# Mutating a minibinder against a BlaI/MecI/CopY family regulator

The target was a BlaI/MecI/CopY family transcriptional regulator from Actinomycetes.

Target sequence: MDADPDDLAGRGDSPDRGERRRPGGLEAVILTALRDAGRSLTPGQVRDLIAPEGGLSYSAVVTTLIRLHKKQAVTRRREGRSYRYGALVDAAGLVAQRMSALLNAEADHATVLRRFVHELDAGDEELLRRLLTDESGGPGADR

Starting binder: RRRRLSGEERAEYIALYNEARELINRIFGDDPDLRQELLEAAEEALEEGDIPELRYLIRFLKEQQ

Structure prediction before any mutation:
């Protein structure tokens, strides 16, 4: 029933490490791949990133991308002779996605965050502090 | 699944391929680039003899009607 239940280590560990199950959660896996890529990808490129060893059909990727586009969860455009799909994010959103991916690649989030905050300049540190205490328009709180 | 197909299985997957092609052309006639992507997926499944793949594609196409 759950789309991708076992070994959801993607938040605190290497992503997609434990169970190599294909069914369920393909939409989430594709969305993650598009966000991590930070650029538009063809369905073939998406398949190659998600299942470099094979085992994922081209039609499964294409049909899922079509469904995501109908839900307005991805962008689609023709560039040259290829359809390309991209994550639905603005430029700041792309940077934020990359920052989240870097953090999630580490098992010890607390240490990473402590060091990140320590390296902020004073202006950014103050801005971050205000954002975290003011949740009305703040980052990540309403997701 | 690449397998050698019996005569009955060959007839079945050819029929499924033709059904998929008809659905694709009818449903996505106004989107030639998407139509072409789906036709390529059907052709790949045909070339590999992957009957479950063709059935999956047809189910998806029928959902789009």
């Amino acid at each position: 029933m759950d789309a991708d239940p076992d070994d959801l280590a993607g938040r605190g560990d290497s992503p997609d490490r434990g169970e190599r199950r294909r069914p369920g959660g393909l939409e989430a896996v594709i969305l993650t791949a598009l966000r991590d890529a930070g650029r538009s990808l063809t369905p073939g490129q998406v398949r190659d990133l998600i299942a470099p060893e094979g085992g994922l059909s081209y039609s499964a990727v294409v049909t899922t991308l079509i469904r995501l586009h109908k839900k307005q969860a991805v962008t689609r455009r023709r560039e040259g002779r290829s359809y390309r799909y991209g994550a639905l994010v603005d430029a700041a959103g792309l940077v934020a996605q990359r920052m989240s991916a870097l953090l999630n690649a580490e098992a010890d989030h607390a240490t990473v965050l402590r060091r990140f905050v320590h390296e902020l300049d004073a202006g950014d540190e103050e801005l971050l502090r205000r954002l975290l205490t003011d949740e009305s328009g703040g980052p990540g709180a309403d997701r | 699944r690449r397998r050698r197909l019996s005569g009955e299985e060959r007839a079945e997957y050819i029929a499924l391929y033709n059904e998929a092609r008809e659905l694709i052309n009818r449903i996505f006639g106004d989107d030639p680039d998407l139509r072409q992507e789906l036709l390529e997926a059907a052709e790949e499944a045909l070339e590999e003899g992957d009957i479950p793949e063709l059935r999956y594609l047809i189910r998806f196409l029928k959902e789009q009607q």

All structures and binding outcomes here were predicted by computation, not measured.

## Round 1: Glu53 to Gln, Phe60 to His

The variant combining glutamate 53 to glutamine with phenylalanine 60 to histidine lost predicted binding strength against the starting design, which remained the parent. On the parent's third helix, Glu53 hydrogen-bonded to target Ser57 and Ser59, while Phe60 rested against target Thr63, Ile66 and Arg67. The variant could not be placed reliably. Histidine may have been too polar for that patch, but neither mutation was tested alone.

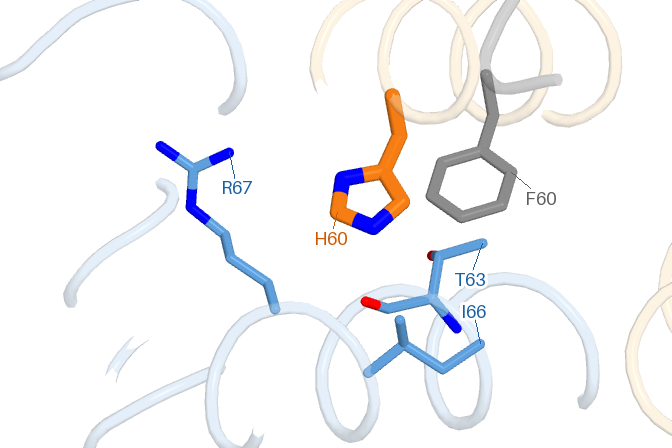
Phenylalanine 60 to histidine, with the old side chain gray, the new one orange, and target Thr63, Ile66 and Arg67 blue. Only one of the repeated predictions is pictured each time, with dashes for its possible hydrogen bonds; the discussion ignores those that don't recur across predictions.

## Round 2: Phe60 to Tyr, Gln64 to Asp

Consider phenylalanine 60 to tyrosine with glutamine 64 to aspartate. Relative to the parent, predicted affinity was lowered. No dependable complex emerged. Tyrosine's hydroxyl may have fitted poorly, or aspartate may have been too short to reach target Lys70, the hydrogen-bond partner of binder Gln64.

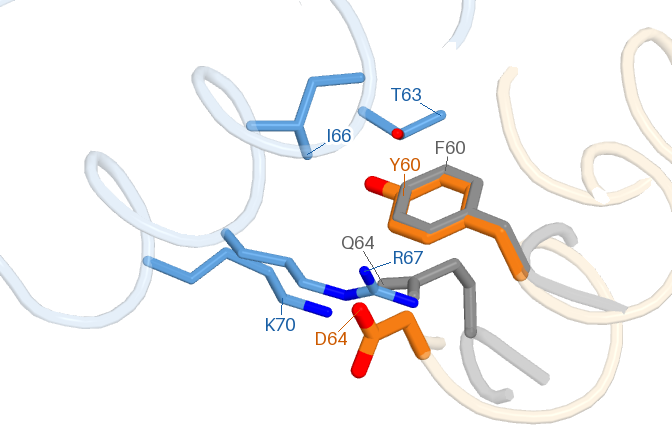
Phenylalanine 60 to tyrosine and glutamine 64 to aspartate, overlaid on the parent's pose beside target Thr63, Ile66, Arg67 and Lys70.

## Round 3: Leu38 to Phe, Glu53 to Arg, Phe60 to Arg

Together, leucine 38 to phenylalanine, glutamate 53 to arginine and phenylalanine 60 to arginine hindered predicted binding. Binder Leu38 had nestled against target Val62 and Ile66, but the variant's position was uncertain. Extra bulk there, or added positive charge facing an arginine-rich surface, could have been responsible.

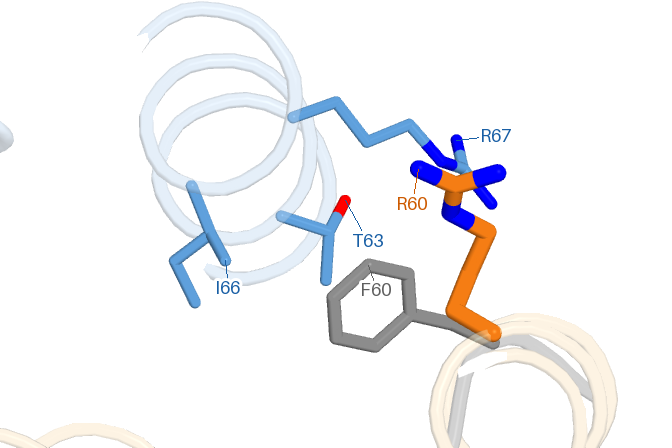
Phenylalanine 60 to arginine, overlaid on the parent's pose beside target Thr63, Ile66 and Arg67.

## Round 4: Asp33 to Gly, Leu34 to Val

With aspartate 33 to glycine and leucine 34 to valine, the modelled interaction gained greatly in strength, and this variant became the parent. Early in the binder's second helix, Gly33 gave up a salt bridge to target Arg78 and only grazed the surface. Val34 kept leucine's contact with target Ile66 but not with Tyr83.

The gains appeared further along: binder Glu37 now lay against target Pro43 and Val62, and binder Glu40 hydrogen-bonded to target Tyr58. Smaller side chains may have let the helix settle better, outweighing the lost bridge.

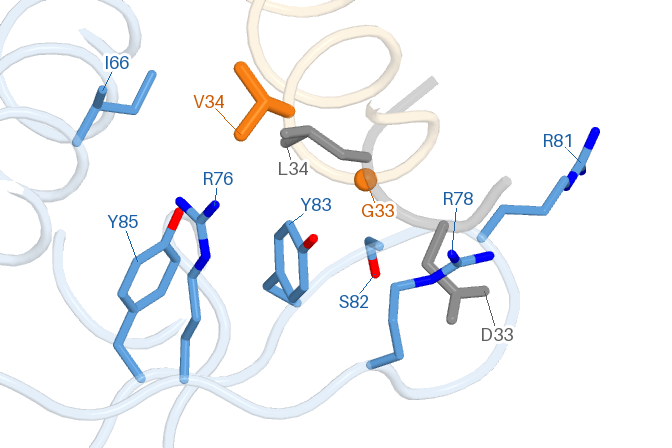
Aspartate 33 to glycine and leucine 34 to valine, with target Ile66, Arg78 and Tyr83.

## Round 5: Tyr56 to Asp, Glu63 to Lys

Next came tyrosine 56 to aspartate and glutamate 63 to lysine. Computed affinity fell far below the new parent's. Binder Tyr56 had both packed against and hydrogen-bonded to target Thr63, whereas aspartate merely brushed target Arg22. Binder Lys63 lost the salt bridge to target Arg67 and found no lasting partner. Either loss could have loosened the third helix's hold.

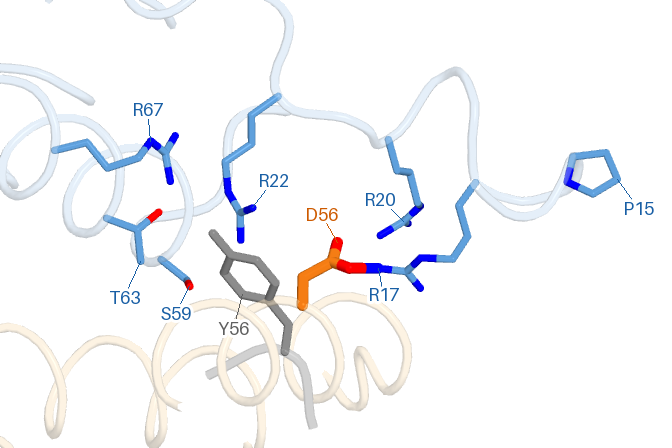
Tyrosine 56 to aspartate, with target Arg22, Ser59, Thr63 and Arg67.

## Round 6: Leu38 to Ile, Glu53 to Lys

Leucine 38 to isoleucine with glutamate 53 to lysine severely hindered predicted binding. Isoleucine, which branches closer to the backbone, still reached target Ile66 but missed Val62. Lysine touched target Ser59 without glutamate's hydrogen bonds to Ser57 and Ser59, suggesting that these serines preferred an acceptor.

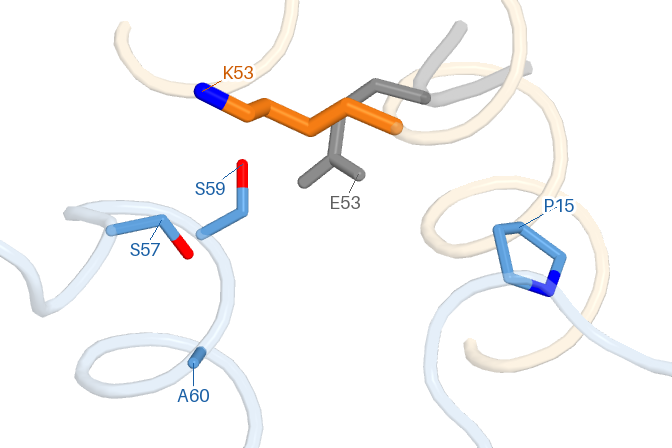
Glutamate 53 to lysine, with target Ser57, Ser59 and Ala60.

## Round 7: Glu37 to Arg, Leu38 to Val, Glu44 to Leu

The variant carrying glutamate 37 to arginine, leucine 38 to valine and glutamate 44 to leucine lost much of the parent's predicted binding strength. Binder Glu37 had hydrogen-bonded to target Tyr85 and the Tyr83 backbone, and binder Glu44 had paired with target Arg47. With no trustworthy placement, the cause stayed unclear, although removing acids opposite a basic surface plausibly contributed.

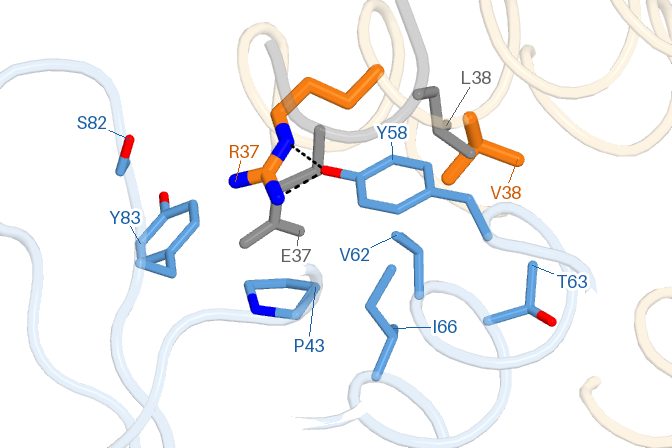
Glutamate 37 to arginine and leucine 38 to valine, with target Pro43, Val62, Ile66 and Tyr83.

## Round 8: Phe60 to Ile, Glu63 to Asp

Take phenylalanine 60 to isoleucine with glutamate 63 to aspartate. Expected affinity dropped sharply relative to the parent. Both original residues had contacted target Arg67, and the variant had no convincing bound arrangement. Hydrophobic character and charge were preserved, so ring shape or side-chain reach probably mattered.

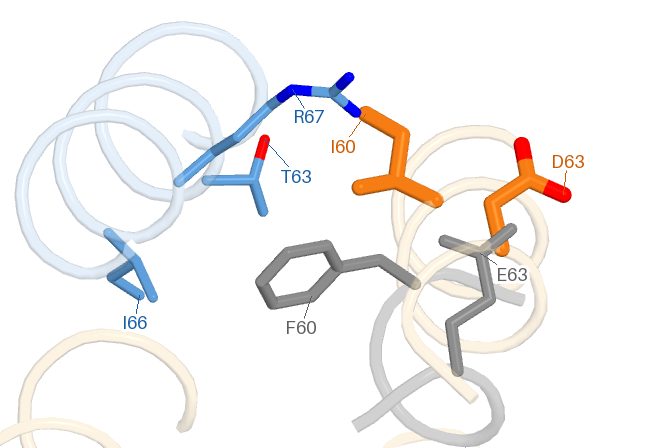
Phenylalanine 60 to isoleucine and glutamate 63 to aspartate, with target Thr63, Ile66 and Arg67.

## Round 9: Gly33 to Glu, Leu38 to His

Glycine 33 to glutamate plus leucine 38 to histidine greatly hindered modelled binding. The new contacts could not be determined. Glutamate restored bulk near target Arg78 and Tyr83, while histidine put a polar ring where leucine had met hydrophobic target Val62 and Ile66. Either might have unseated the second helix.

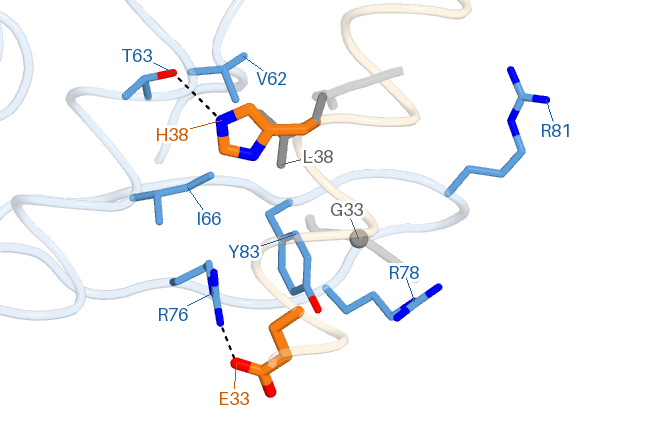
Glycine 33 to glutamate and leucine 38 to histidine, with target Val62, Ile66, Arg78 and Tyr83.

## Round 10: Pro32 to Val, Glu44 to Lys, Glu63 to Met

After proline 32 to valine, glutamate 44 to lysine and glutamate 63 to methionine, the predicted interaction was weaker than the parent's. Binder position 32 hardly met the target in either form. The likelier cost was losing the salt bridges to target Arg47 and Arg67. Lysine leaned on target Tyr58 but brought positive charge near Arg47, while methionine contacted target Ala3 instead of Arg67.

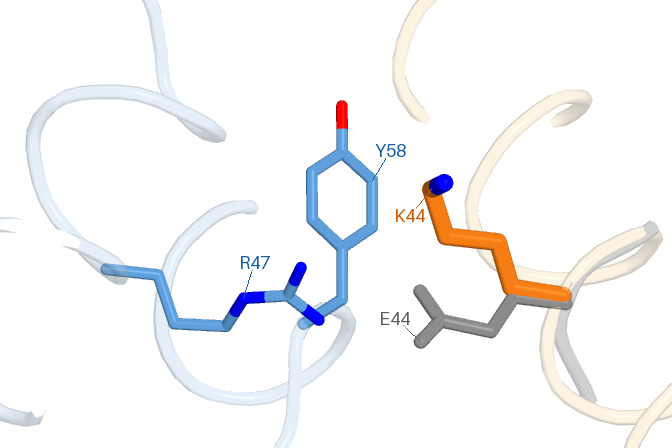
Glutamate 44 to lysine, with target Arg47 and Tyr58.

## Round 11: Gln36 to Tyr, Gln64 to Glu

Consider glutamine 36 to tyrosine with glutamine 64 to glutamate. Predicted affinity was raised, and both were carried forward. Binder Gln36 had only skimmed target Arg81, whereas the broad tyrosine ring lay against Arg81 and Ser82. At binder position 64, a hydrogen bond to target Lys70 became salt bridges with Lys70 and Arg67. Better packing and better charge matching may both have contributed.

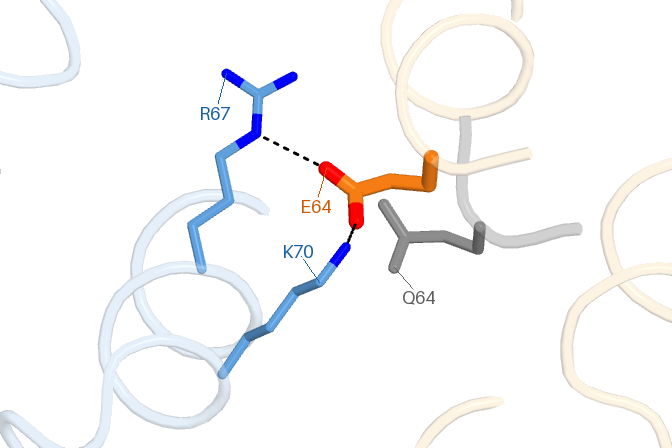
Glutamine 64 to glutamate, with target Arg67 and Lys70.

## Round 12: Asp31 to Gln, Tyr56 to Gln

Aspartate 31 to glutamine with tyrosine 56 to glutamine strongly hindered computed binding. From a binder loop, Asp31 had formed a salt bridge with target Arg76 and a hydrogen bond to Tyr83; neutral glutamine scarcely reached Arg76. Binder Gln56 lost tyrosine's hold on target Ser59 and Thr63, and the bridge from binder Glu64 to target Arg67 also disappeared. The damage probably had several sources.

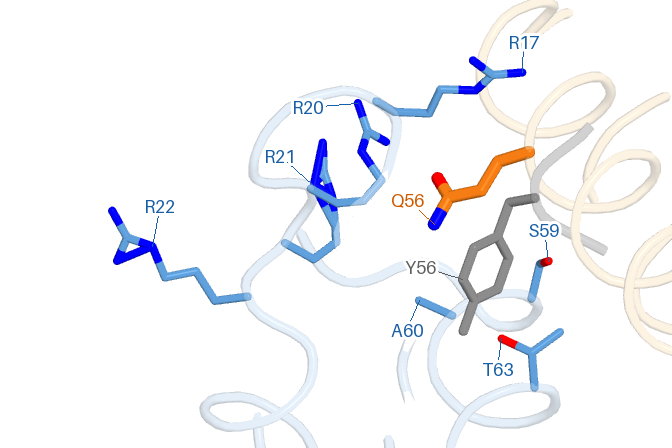
Tyrosine 56 to glutamine, with target Arg21, Ser59 and Thr63.

## Round 13: Glu40 to Arg, Ala41 to Gly, Glu53 to Asp

The variant with glutamate 40 to arginine, alanine 41 to glycine and glutamate 53 to aspartate gained predicted binding strength and became the parent. Binder Gly41 traded alanine's packing against target Tyr58 and Ser59 for a backbone hydrogen bond to Ser59, and binder Glu44 gained one to the Tyr58 backbone. Removing the methyl group may have allowed a closer approach.

Binder Asp53 kept the bonds to target Ser57 and Ser59. Binder Arg40 stayed against target Tyr58 but lost its hydrogen bond and sat near the like-charged target Arg47, so it may simply have been tolerated.

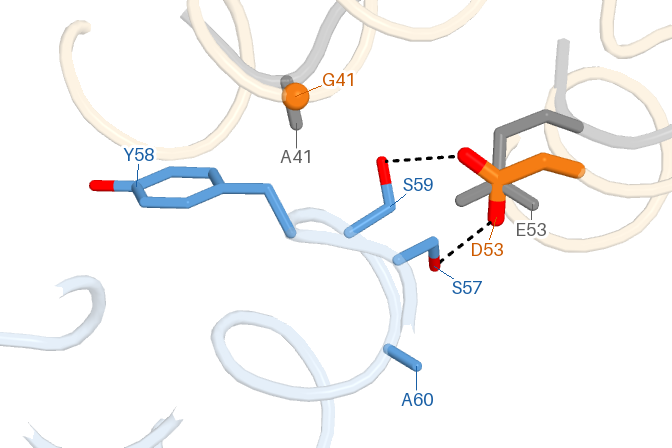
Glutamate 53 to aspartate and alanine 41 to glycine, with target Ser57, Tyr58 and Ser59.

## Round 14: Glu37 to Pro, Leu38 to Phe

Take glutamate 37 to proline with leucine 38 to phenylalanine. Modelled affinity fell far below the parent's. Proline, which tends to distort helices, lost glutamate's hydrogen bonds to target Ser82, Tyr85 and the Tyr83 backbone. Phenylalanine touched target Val62, Thr63 and Ile66, but the binder shifted. Its Tyr36 left target Ser82, and its Glu44 lost the bond to target Tyr58, suggesting a poorer fit along the helix.

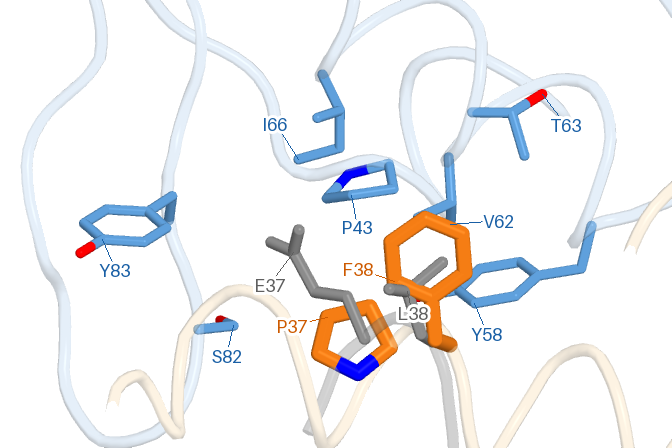
Glutamate 37 to proline and leucine 38 to phenylalanine, with target Tyr58, Val62, Ile66 and Tyr83.

## Round 15: Gly7 to Pro, Ile14 to Val, Pro52 to Ala

Glycine 7 to proline, isoleucine 14 to valine and proline 52 to alanine were together predicted to be roughly binding-neutral, and the parent was kept. These positions, in the binder's first and third helices, had no persistent target contact before or after, which probably explained the indifference.

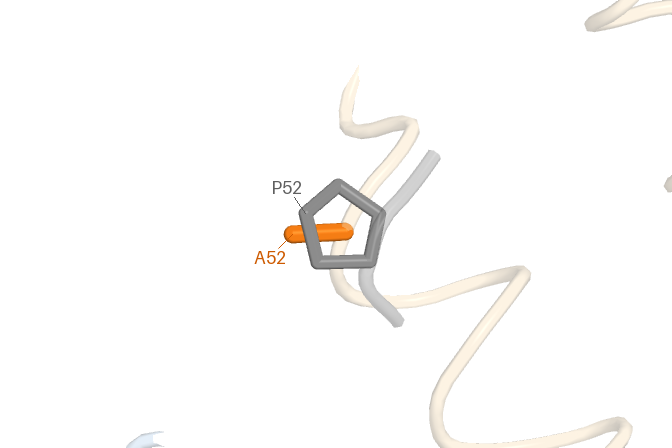
Proline 52 to alanine, with no target residue near enough to draw.

## Round 16: Arg21 to Ile, Glu37 to Leu

With arginine 21 to isoleucine and glutamate 37 to leucine, the predicted interaction kept about the strength of the parent, which was retained. Binder position 21 did not engage the target. Leucine lost glutamate's hydrogen bonds but preserved its packing against target Pro43, Val62 and Tyr83, while binder Arg40 gained a hydrogen bond to target Tyr58. Filling the space at binder position 37 may therefore have mattered more than charge.

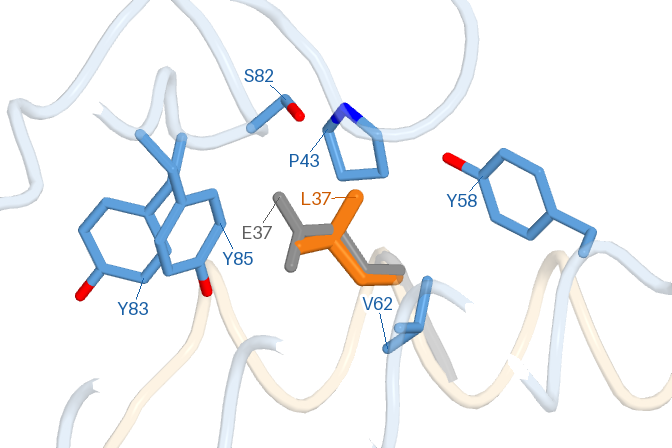
Glutamate 37 to leucine, with target Pro43, Val62, Ser82, Tyr83 and Tyr85.

## What the predictions favored

The best design came from round 13 and also carried the mutations of rounds 4 and 11. Its predicted binding was far better than the starting design's, and its interface was modelled with confidence.

Final binder: RRRRLSGEERAEYIALYNEARELINRIFGDDPGVRYELLRGAEEALEEGDIPDLRYLIRFLKEEQ

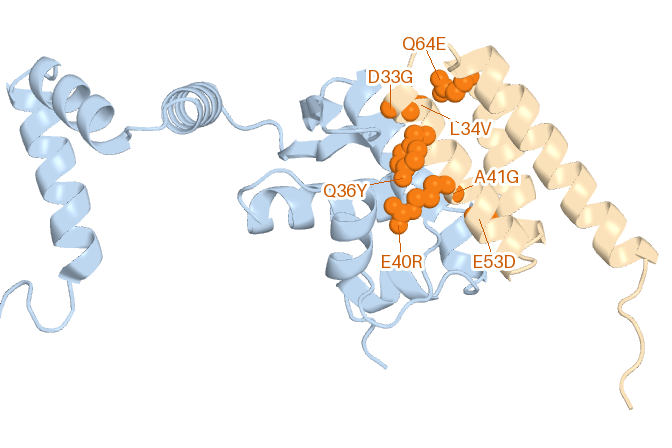
The whole final complex, with the target pale blue, the binder pale orange and side chains that differ from the start as orange spheres.

The predictions favored a hydrophobic center, with binder Val34, Leu38 and Phe60 around target Ile66, and binder Tyr56 on target Thr63. Around it they favored acids facing the target's basic residues: binder Asp31, Glu44, Glu63 and Glu64 paired with target Arg76, Arg47, Arg67 and Lys70, respectively. Either acid at binder position 53 suited target Ser57 and Ser59.

Along the binder's second helix, the preferred combination had glycines at 33 and 41, tyrosine at 36, and glutamate or leucine at 37. Changes to avoid included replacing binder Leu38, Tyr56 or Phe60, placing positive charge at 44, 53 or 63, and putting proline or arginine at 37. Because mutations always came in groups, each of these single-position preferences remained an inference.